# Mutating a Minibinder Against a MoaD/ThiS Family Protein

The target was a MoaD/ThiS family protein from the TACK group.

Target sequence: MLGRAVRVVVRVYTSLREKLGWSSKEVEVAGERATLAQVLSSVEVLRDLVGERLLQDFIVLVNGRNARLLKGLETELADGDVVDVFPPAAGG

Starting binder sequence: PPLSERQIRRRARRIAEKVAEKLGLSGVESIDVDEDREGIVWIIAKLKNGKSMIVYADVVTKKVLRVYHEDSEEPYEEPFSVDIPD

Backbone model:
């Protein structure tokens, strides 16, 4: 009912920075609650990757904690939370 | 004098290798590096078993500040030094 939003800072690294053209961005999700899946789906390059494959290949931290140790993509985020997204290192 | 990009990458590789060894993980296949601030880097390591390890480190002082990897329930948050060549 309220016009509230959850604002989350997403930081990206290495090849994601090149693909996105930014290293840090505030993502806003309408409502009082947001999931990690919703936040990551709002990031263009990541939107098509959201699913169990993402957490198998990427390390995603929520306030410095690996999302796999929380609730994975269903991890609930609060206003002001920070998400770090590390892609797998380039092959080789 | 500040380290060159090549020196940073070489130290980062060796730091990641020492961390993997210390933690009993698979060896390091490849790394990517992002500098957070002068001398402090994020090291993204792909391990030979296909899993990833992230090391946050000071490559000037050769000190590891934090380690994350896929199979750990808790991150390593206690700093420690590594013995790597210059």
């Amino acid at each position: 009912m309220l016009g509230r939003a959850v604002r989350v800072v997403v930081r990206v690294y290495t090849s994601l920075r090149e693909k996105l053209g930014w290293s840090s961005k505030e993502v806003e999700v309408a409502g009082e609650r947001a999931t990690l899946a919703q936040v990551l789906s709002s990031v263009e390059v990541l939107r098509d990757l959201v699913g169990e494959r993402l957490l198998q290949d990427f390390i995603v931290l929520v306030n410095g904690r690996n999302a796999r140790l929380l609730k994975g993509l269903e991890t609930e985020l609060a206003d002001g939370d920070v998400v770090d997204v590390f892609p797998p290192a380039a092959g080789g | 004098p500040p380290l060159s990009e090549r020196q940073i990458r070489r130290r980062a590789r060796r730091i990641a290798e020492k961390v993997a060894e210390k933690l009993g993980l698979s060896g390091v296949e490849s790394i990517d590096v992002d500098e957070d601030r002068e001398g402090i880097v994020w090291i993204i390591a792909k391990l030979k078993n296909g899993k990833s390890m992230i090391v946050y480190a000071d490559v000037v002082t050769k000190k590891v500040l934090r380690v994350y990897h896929e199979d750990s329930e808790e991150p390593y948050e206690e700093p420690f030094s590594v013995d790597i060549p210059d």

All structures and binding outcomes described here were computed by a model, and none was measured.

## Step 1: D34F, E70A and P75I

Upon the binder mutations D34F, E70A and P75I, the complex was predicted to form less readily. D34, on the binder's first strand, had made a salt bridge with target R17 and a hydrogen bond to the backbone of target T14. In the binder's loop, E70 had rested against target I59, while P75 had no lasting contact. The variant could not be placed reliably, and no single mutation could be blamed. The starting design remained the parent sequence.

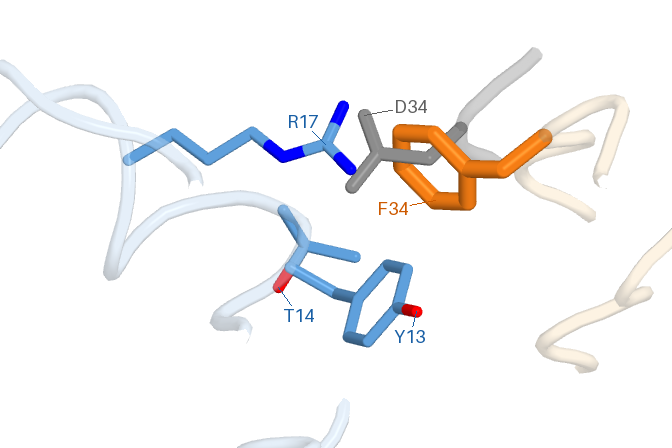
Binder mutation D34F, with the old side chain in gray, the new one in orange and target residues Y13, T14 and R17 in blue. Dashes in these pictures mark polar contacts in a single prediction; only those that persist from model to model count as bonds in the text.

## Step 2: D34Y and E73F

According to the model, D34Y with E73F likely diminished binding. Binder E73, a loop residue, had only grazed target L69, whereas tyrosine at position 34 removed the charge that paired with target R17. That lost pairing was a plausible cause, although there was no dependable structure in which to check it. Both mutations were discarded.

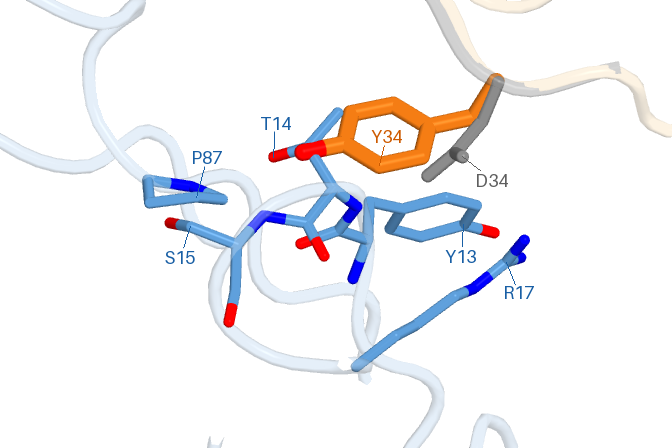
D34Y, overlaid on the earlier design's pose, with target Y13, T14, S15, R17 and P87.

## Step 3: I44V, I54V and E70Q

For the variant carrying I44V, I54V and E70Q, the predicted result was a gain in binding over the parent sequence. On the binder's second strand, V44 still touched target T14 and F86 but no longer reached A89. On the third, V54 preserved the contacts with target I59 and F86. Binder Q70 stayed against target I59 and added hydrogen bonds to the backbone of target Q56 and, through its own backbone, to target R68.

Elsewhere, binder D32 gained a hydrogen bond to the target's G91 backbone, while binder Y68 lost its bond to target G64 and binder D34 drew away from target Y13. The glutamine's bonds may have helped, but its effect was not isolated. All three mutations were carried forward.

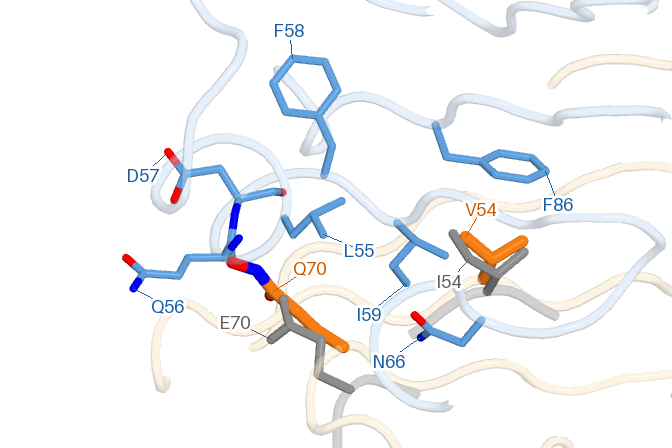
E70Q and I54V with target L55, Q56, D57, F58, I59, N66 and F86.

## Step 4: D32N and S52A

With D32N and S52A, the modelled complex formed far less readily. Binder D32, on the first strand, had lain against target T14 and A89 and hydrogen-bonded to the backbone of A90 and G91 in the target's tail. Binder S52, on the third strand, had touched target I59. No reliable pose emerged. Losing either the carboxylate or the hydroxyl could have mattered, and neither mutation was kept.

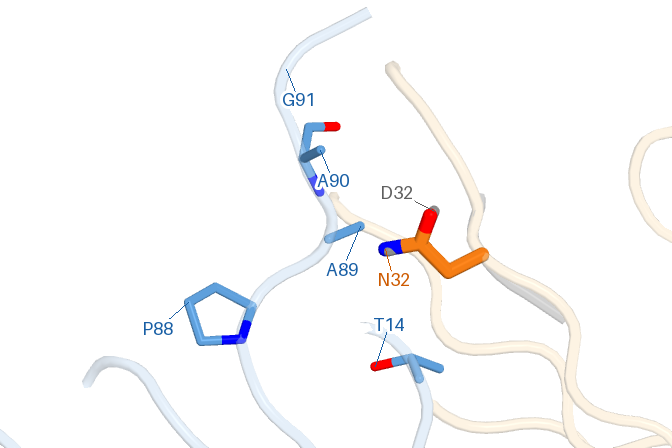
D32N with target T14, P88, A89, A90 and G91.

## Step 5: S72A

The model indicated that S72A likely enhanced binding. This binder loop serine had brushed target N66 and L69, and alanine, lacking the hydroxyl, brushed only L69. Binder D32 lost its hydrogen bond to target G91, and binder V44 its contact with target T14, so the contacts did not explain the gain. S72A joined the parent sequence.

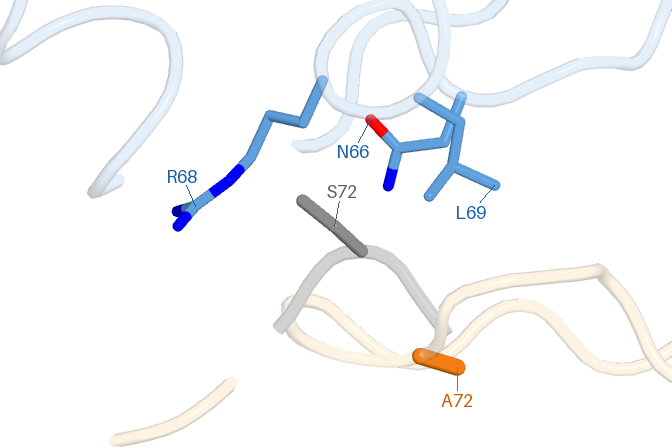
S72A with target N66, R68 and L69.

## Step 6: D34L

Binding was computed for the D34L variant, and the result was a large loss relative to the parent sequence. Leucine is close to aspartate in size and branching, but its side chain can neither pair with target R17 nor hydrogen-bond to the target's T14 backbone. The variant had no trustworthy pose, yet this lone change suggested that the site needed the acidic group. D34 was retained.

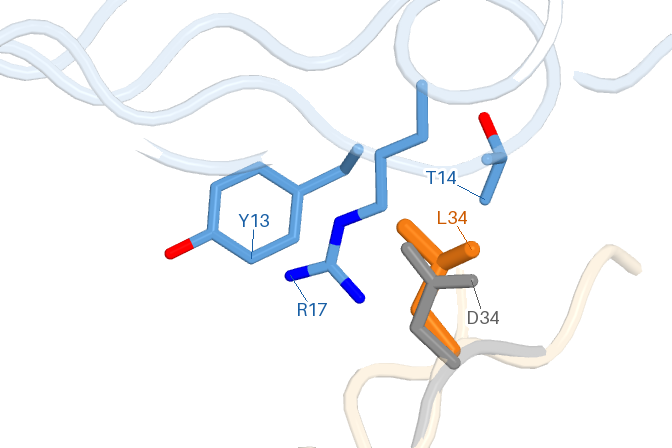
D34L, overlaid on the earlier design's pose, with target Y13, T14 and R17.

## Step 7: K46E

Upon K46E, the complex was predicted to form far less readily. Lysine and glutamate at this second-strand position both merely skimmed target A89, and the only contact lost was between binder S30 and target G91. Negative charge may have been unwelcome there, but the contacts did not account for so large a loss. The lysine stayed.

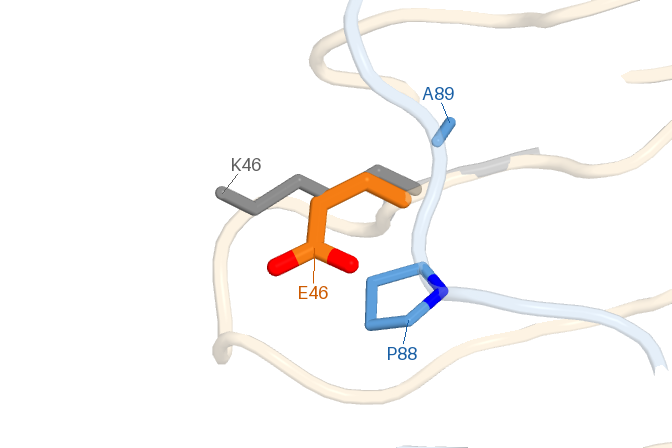
K46E with target P88 and A89.

## Step 8: V33Y and V54W

By the model's account, V33Y with V54W likely diminished binding greatly. Binder Y33, on the first strand, lacked even valine's faint contact with target T14. Binder W54 still met target I59 and F86 and also reached P87, hydrogen-bonding to its backbone.

The binder shifted, however. Its W42, S52 and Y68 gained contacts, while its S30 parted from target G91 and its D32 from target A89 and A90. The bulky indole may have levered the first strand away from the target's tail, although Y33 could have contributed. Both mutations were dropped.

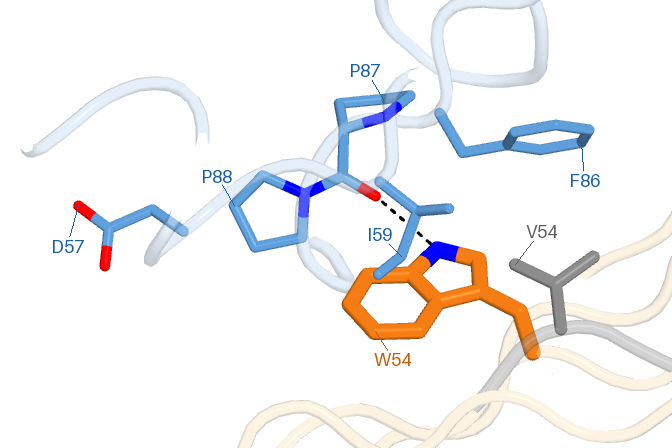
V54W with target D57, I59, F86, P87 and P88.

## Step 9: E29S and V44L

For E29S with V44L, the computed result was a gain in binding over the parent sequence. Binder position 29, on the first strand, made no persistent contact in either form. Binder L44 kept target A89 and exchanged F86 for T14 and P87, perhaps because leucine reaches farther than valine.

The hold on the target's tail was also rearranged. Binder K46 settled against target A89 and G91, and binder S52 hydrogen-bonded to the A89 backbone, while binder S30 and D32 gave up contacts with the tail. Both mutations were carried forward, their separate effects unknown.

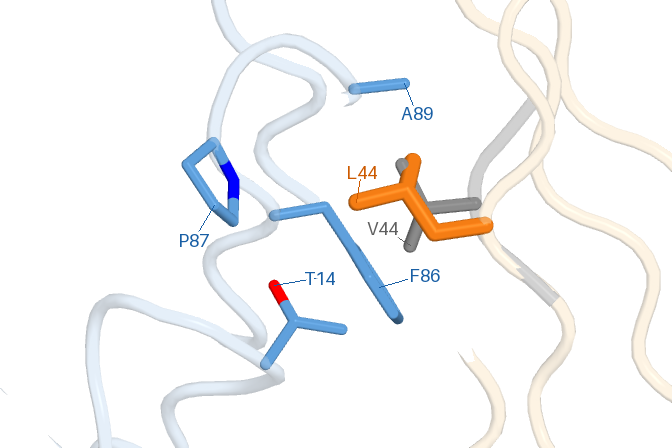
V44L with target T14, F86, P87 and A89.

## Step 10: D34K, L44H and A72K

After D34K, L44H and A72K, the modelled complex formed far less readily. Binder K34 put a positive charge where aspartate had paired with target R17. H44 brought a polar ring to the site facing target T14, P87 and A89, and K72 replaced an alanine lying against the positive target R68. Each was a plausible mismatch, but the model settled on no arrangement. None was kept.

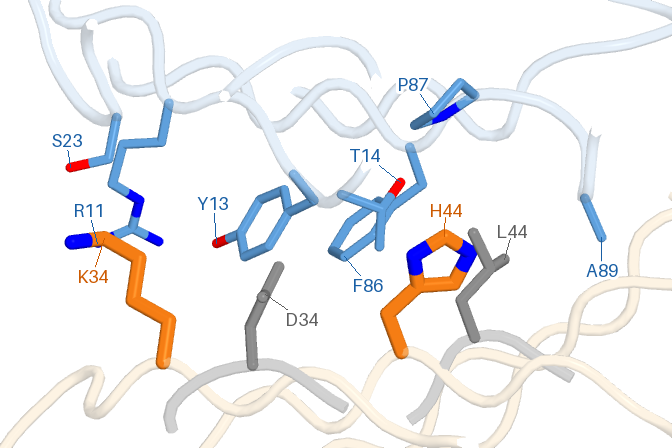
L44H and D34K with target R11, Y13, T14, S23, F86, P87 and A89.

## Step 11: S52N

The model suggested that S52N likely diminished binding. Asparagine preserved serine's hydrogen bond to the target's A89 backbone and added contact with target P88, but binder K46 no longer lay against target G91. The larger side chain may have disturbed the seating of the tail. S52 remained.

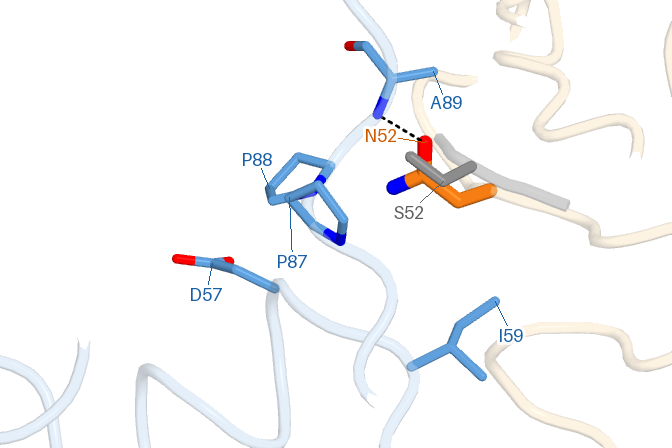
S52N with target D57, I59, P87, P88 and A89.

## Step 12: D34Y

Examined alone, D34Y gave a large predicted loss in binding. Tyrosine maintained contact with target Y13, T14 and R17, and even the hydrogen bond to the T14 backbone, but the salt bridge disappeared. Binder S30 and L44 also lost contacts with the target's tail, and a new salt bridge from binder D36 to target R11 did not compensate. This again pointed to a need for negative charge at position 34, and the mutation was rejected.

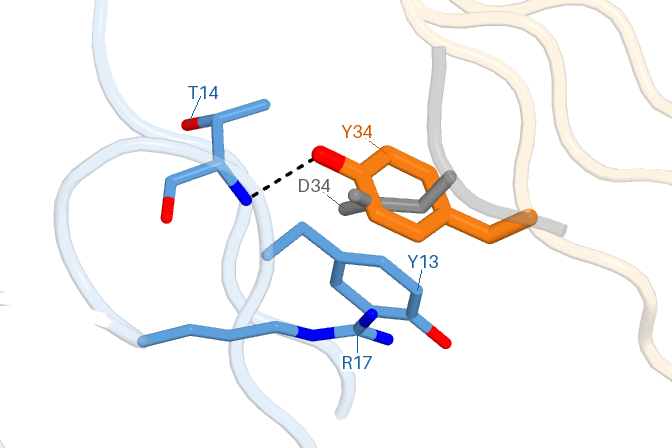
D34Y with target Y13, T14 and R17.

## Step 13: K63I and P75V

Upon K63I and P75V, the complex was predicted to form more readily. Binder position 63, on the fourth strand, had no stable contact before or after. In the loop, valine gave up the contact that proline had made with target L69. The interface therefore offered no explanation for the improvement. Both mutations entered the parent sequence.

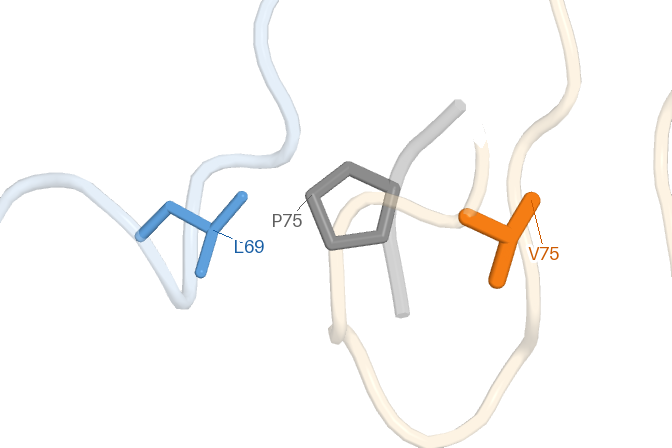
P75V with target L69.

## Step 14: Q70F

According to the model, Q70F likely weakened binding severely. Phenylalanine lay against target Q56, D57 and I59, but the hydrogen bond to the Q56 backbone was gone, as was the bond from the binder's backbone to target R68. Aromatic packing apparently could not replace polar anchoring of this loop. Q70 was retained.

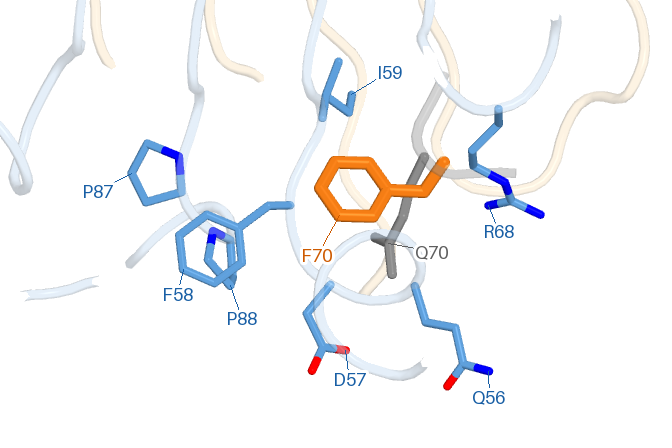
Q70F with target Q56, D57, F58, I59, R68, P87 and P88.

## Step 15: S30L

Binding computed for the S30L variant showed a loss relative to the parent sequence. On the first strand, leucine traded serine's hydrogen bond to the target's A90 backbone for packing along A89, A90 and G91. Binder D32 regained its bonds to the tail, but binder W42 lost its hydrogen bond to target Y13 and its contact with L61, and binder L44 left target A89. A small hydroxyl seemed better suited to this stretch of backbone, and S30 stayed.

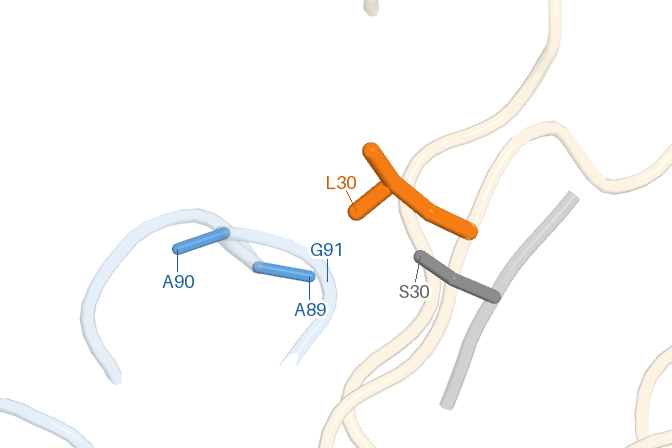
S30L with target A89, A90 and G91.

## Step 16: D34P, E38D and H69D

With D34P, E38D and H69D, the complex was expected to form far less readily. Binder E38, in a loop, had made no consistent contact, and binder H69, on the fourth strand, had only grazed target I59 and N66. Proline removed the partner of target R17 and may also have distorted the first strand. Without a reliable pose, the cause remained uncertain. All three mutations were discarded.

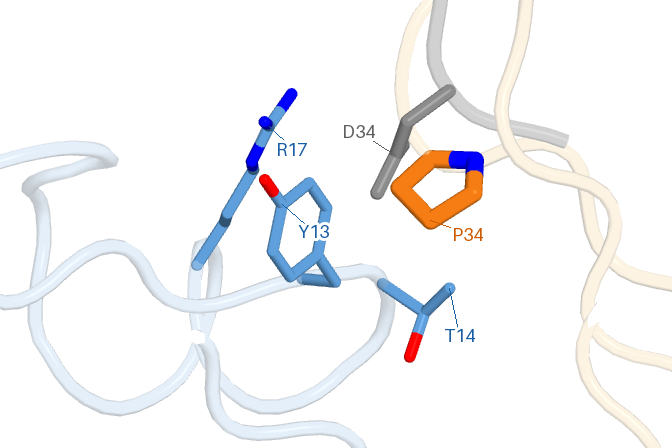
D34P, overlaid on the earlier design's pose, with target Y13, T14 and R17.

## Step 17: M53V and E74W

The model indicated that M53V with E74W likely had little or no effect on binding. Binder position 53, on the third strand, stayed in marginal contact with target I59. In the loop, tryptophan abandoned glutamate's salt bridge with target R65 and its contact with L69. Binder A72 gained contact with target N66, while binder K46 lost its hydrogen bond to target G91. The salt bridge thus appeared dispensable, unless the other changes offset its loss. The parent sequence was unchanged.

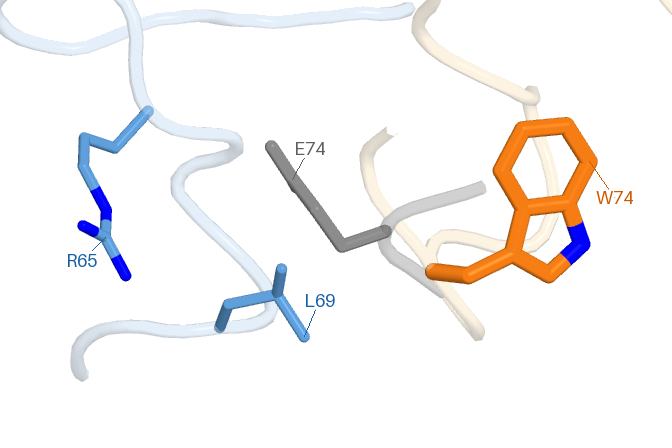
E74W with target R65 and L69.

## Step 18: L44W, K46M and A72G

For L44W, K46M and A72G together, the predicted result was a large loss in binding. Binder W44 touched target T14, F86 and A89 and hydrogen-bonded to the P87 backbone. Binder M46 kept target A89 but released G91, and binder G72 only skimmed target N66 and R68. Binder S30 also lost its bond to target A90, and binder D34 its hold on target T14. The large ring may have displaced the first strand, though its role was not isolated. None of the mutations was kept.

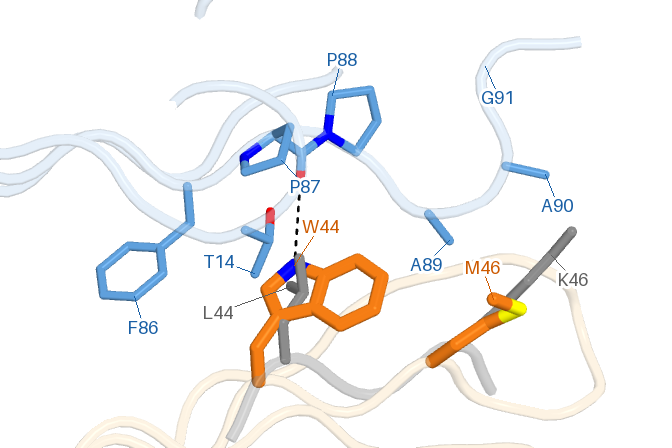
L44W and K46M with target T14, F86, P87, P88, A89, A90 and G91.

## The resulting design

The best design was the parent sequence established in step 13, which differed from the start by E29S, I44L, I54V, K63I, E70Q, S72A and P75V. It was predicted to bind far better than the starting design, and its interface was modelled with confidence.

Final binder sequence: PPLSERQIRRRARRIAEKVAEKLGLSGVSSIDVDEDREGIVWILAKLKNGKSMVVYADVVTKIVLRVYHQDAEEVYEEPFSVDIPD

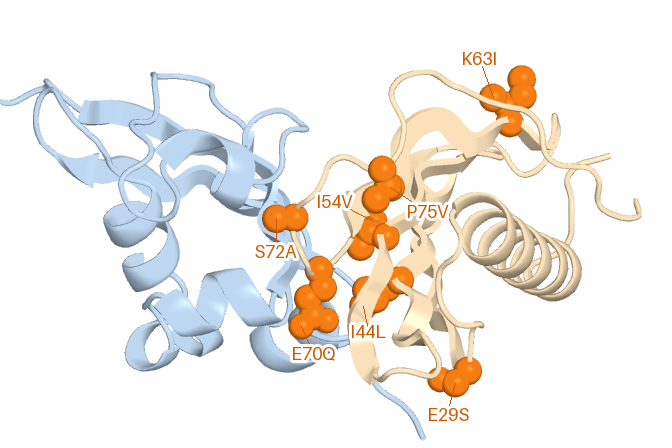
The whole final complex, with the target in pale blue, the binder in pale orange and side chains that differ from the start as orange spheres.

## What the target wants from a binder

The predictions most consistently favored aspartate at binder position 34, paired with target R17 and hydrogen-bonded to the T14 backbone. Every variant that replaced it fared worse, including the single mutations to leucine and tyrosine. In the binder's loop, they favored glutamine at 70, bonded to target Q56 and R68, and alanine over serine at 72.

Across the target's largely nonpolar surface of Y13, I59, L61, F86 and P87, the favored design placed medium-sized aliphatic residues, L44 and V54, beside the aromatic W42 and Y68, which were never varied. Along the target's tail, from A89 to G91, the predictions favored side chains able to hydrogen-bond to backbone: serine at binder positions 30 and 52 and lysine at 46. Binder D32 stayed against target T14, although it was never tested alone.

The predictions disfavored removing the charge at binder position 34, reversing it at 46, enlarging either serine, or placing phenylalanine at 70. Tryptophan at 44 or 54 also appeared only in much poorer variants, though always alongside other mutations. Bulkier side chains often made new contacts of their own while established ones were lost elsewhere in the interface.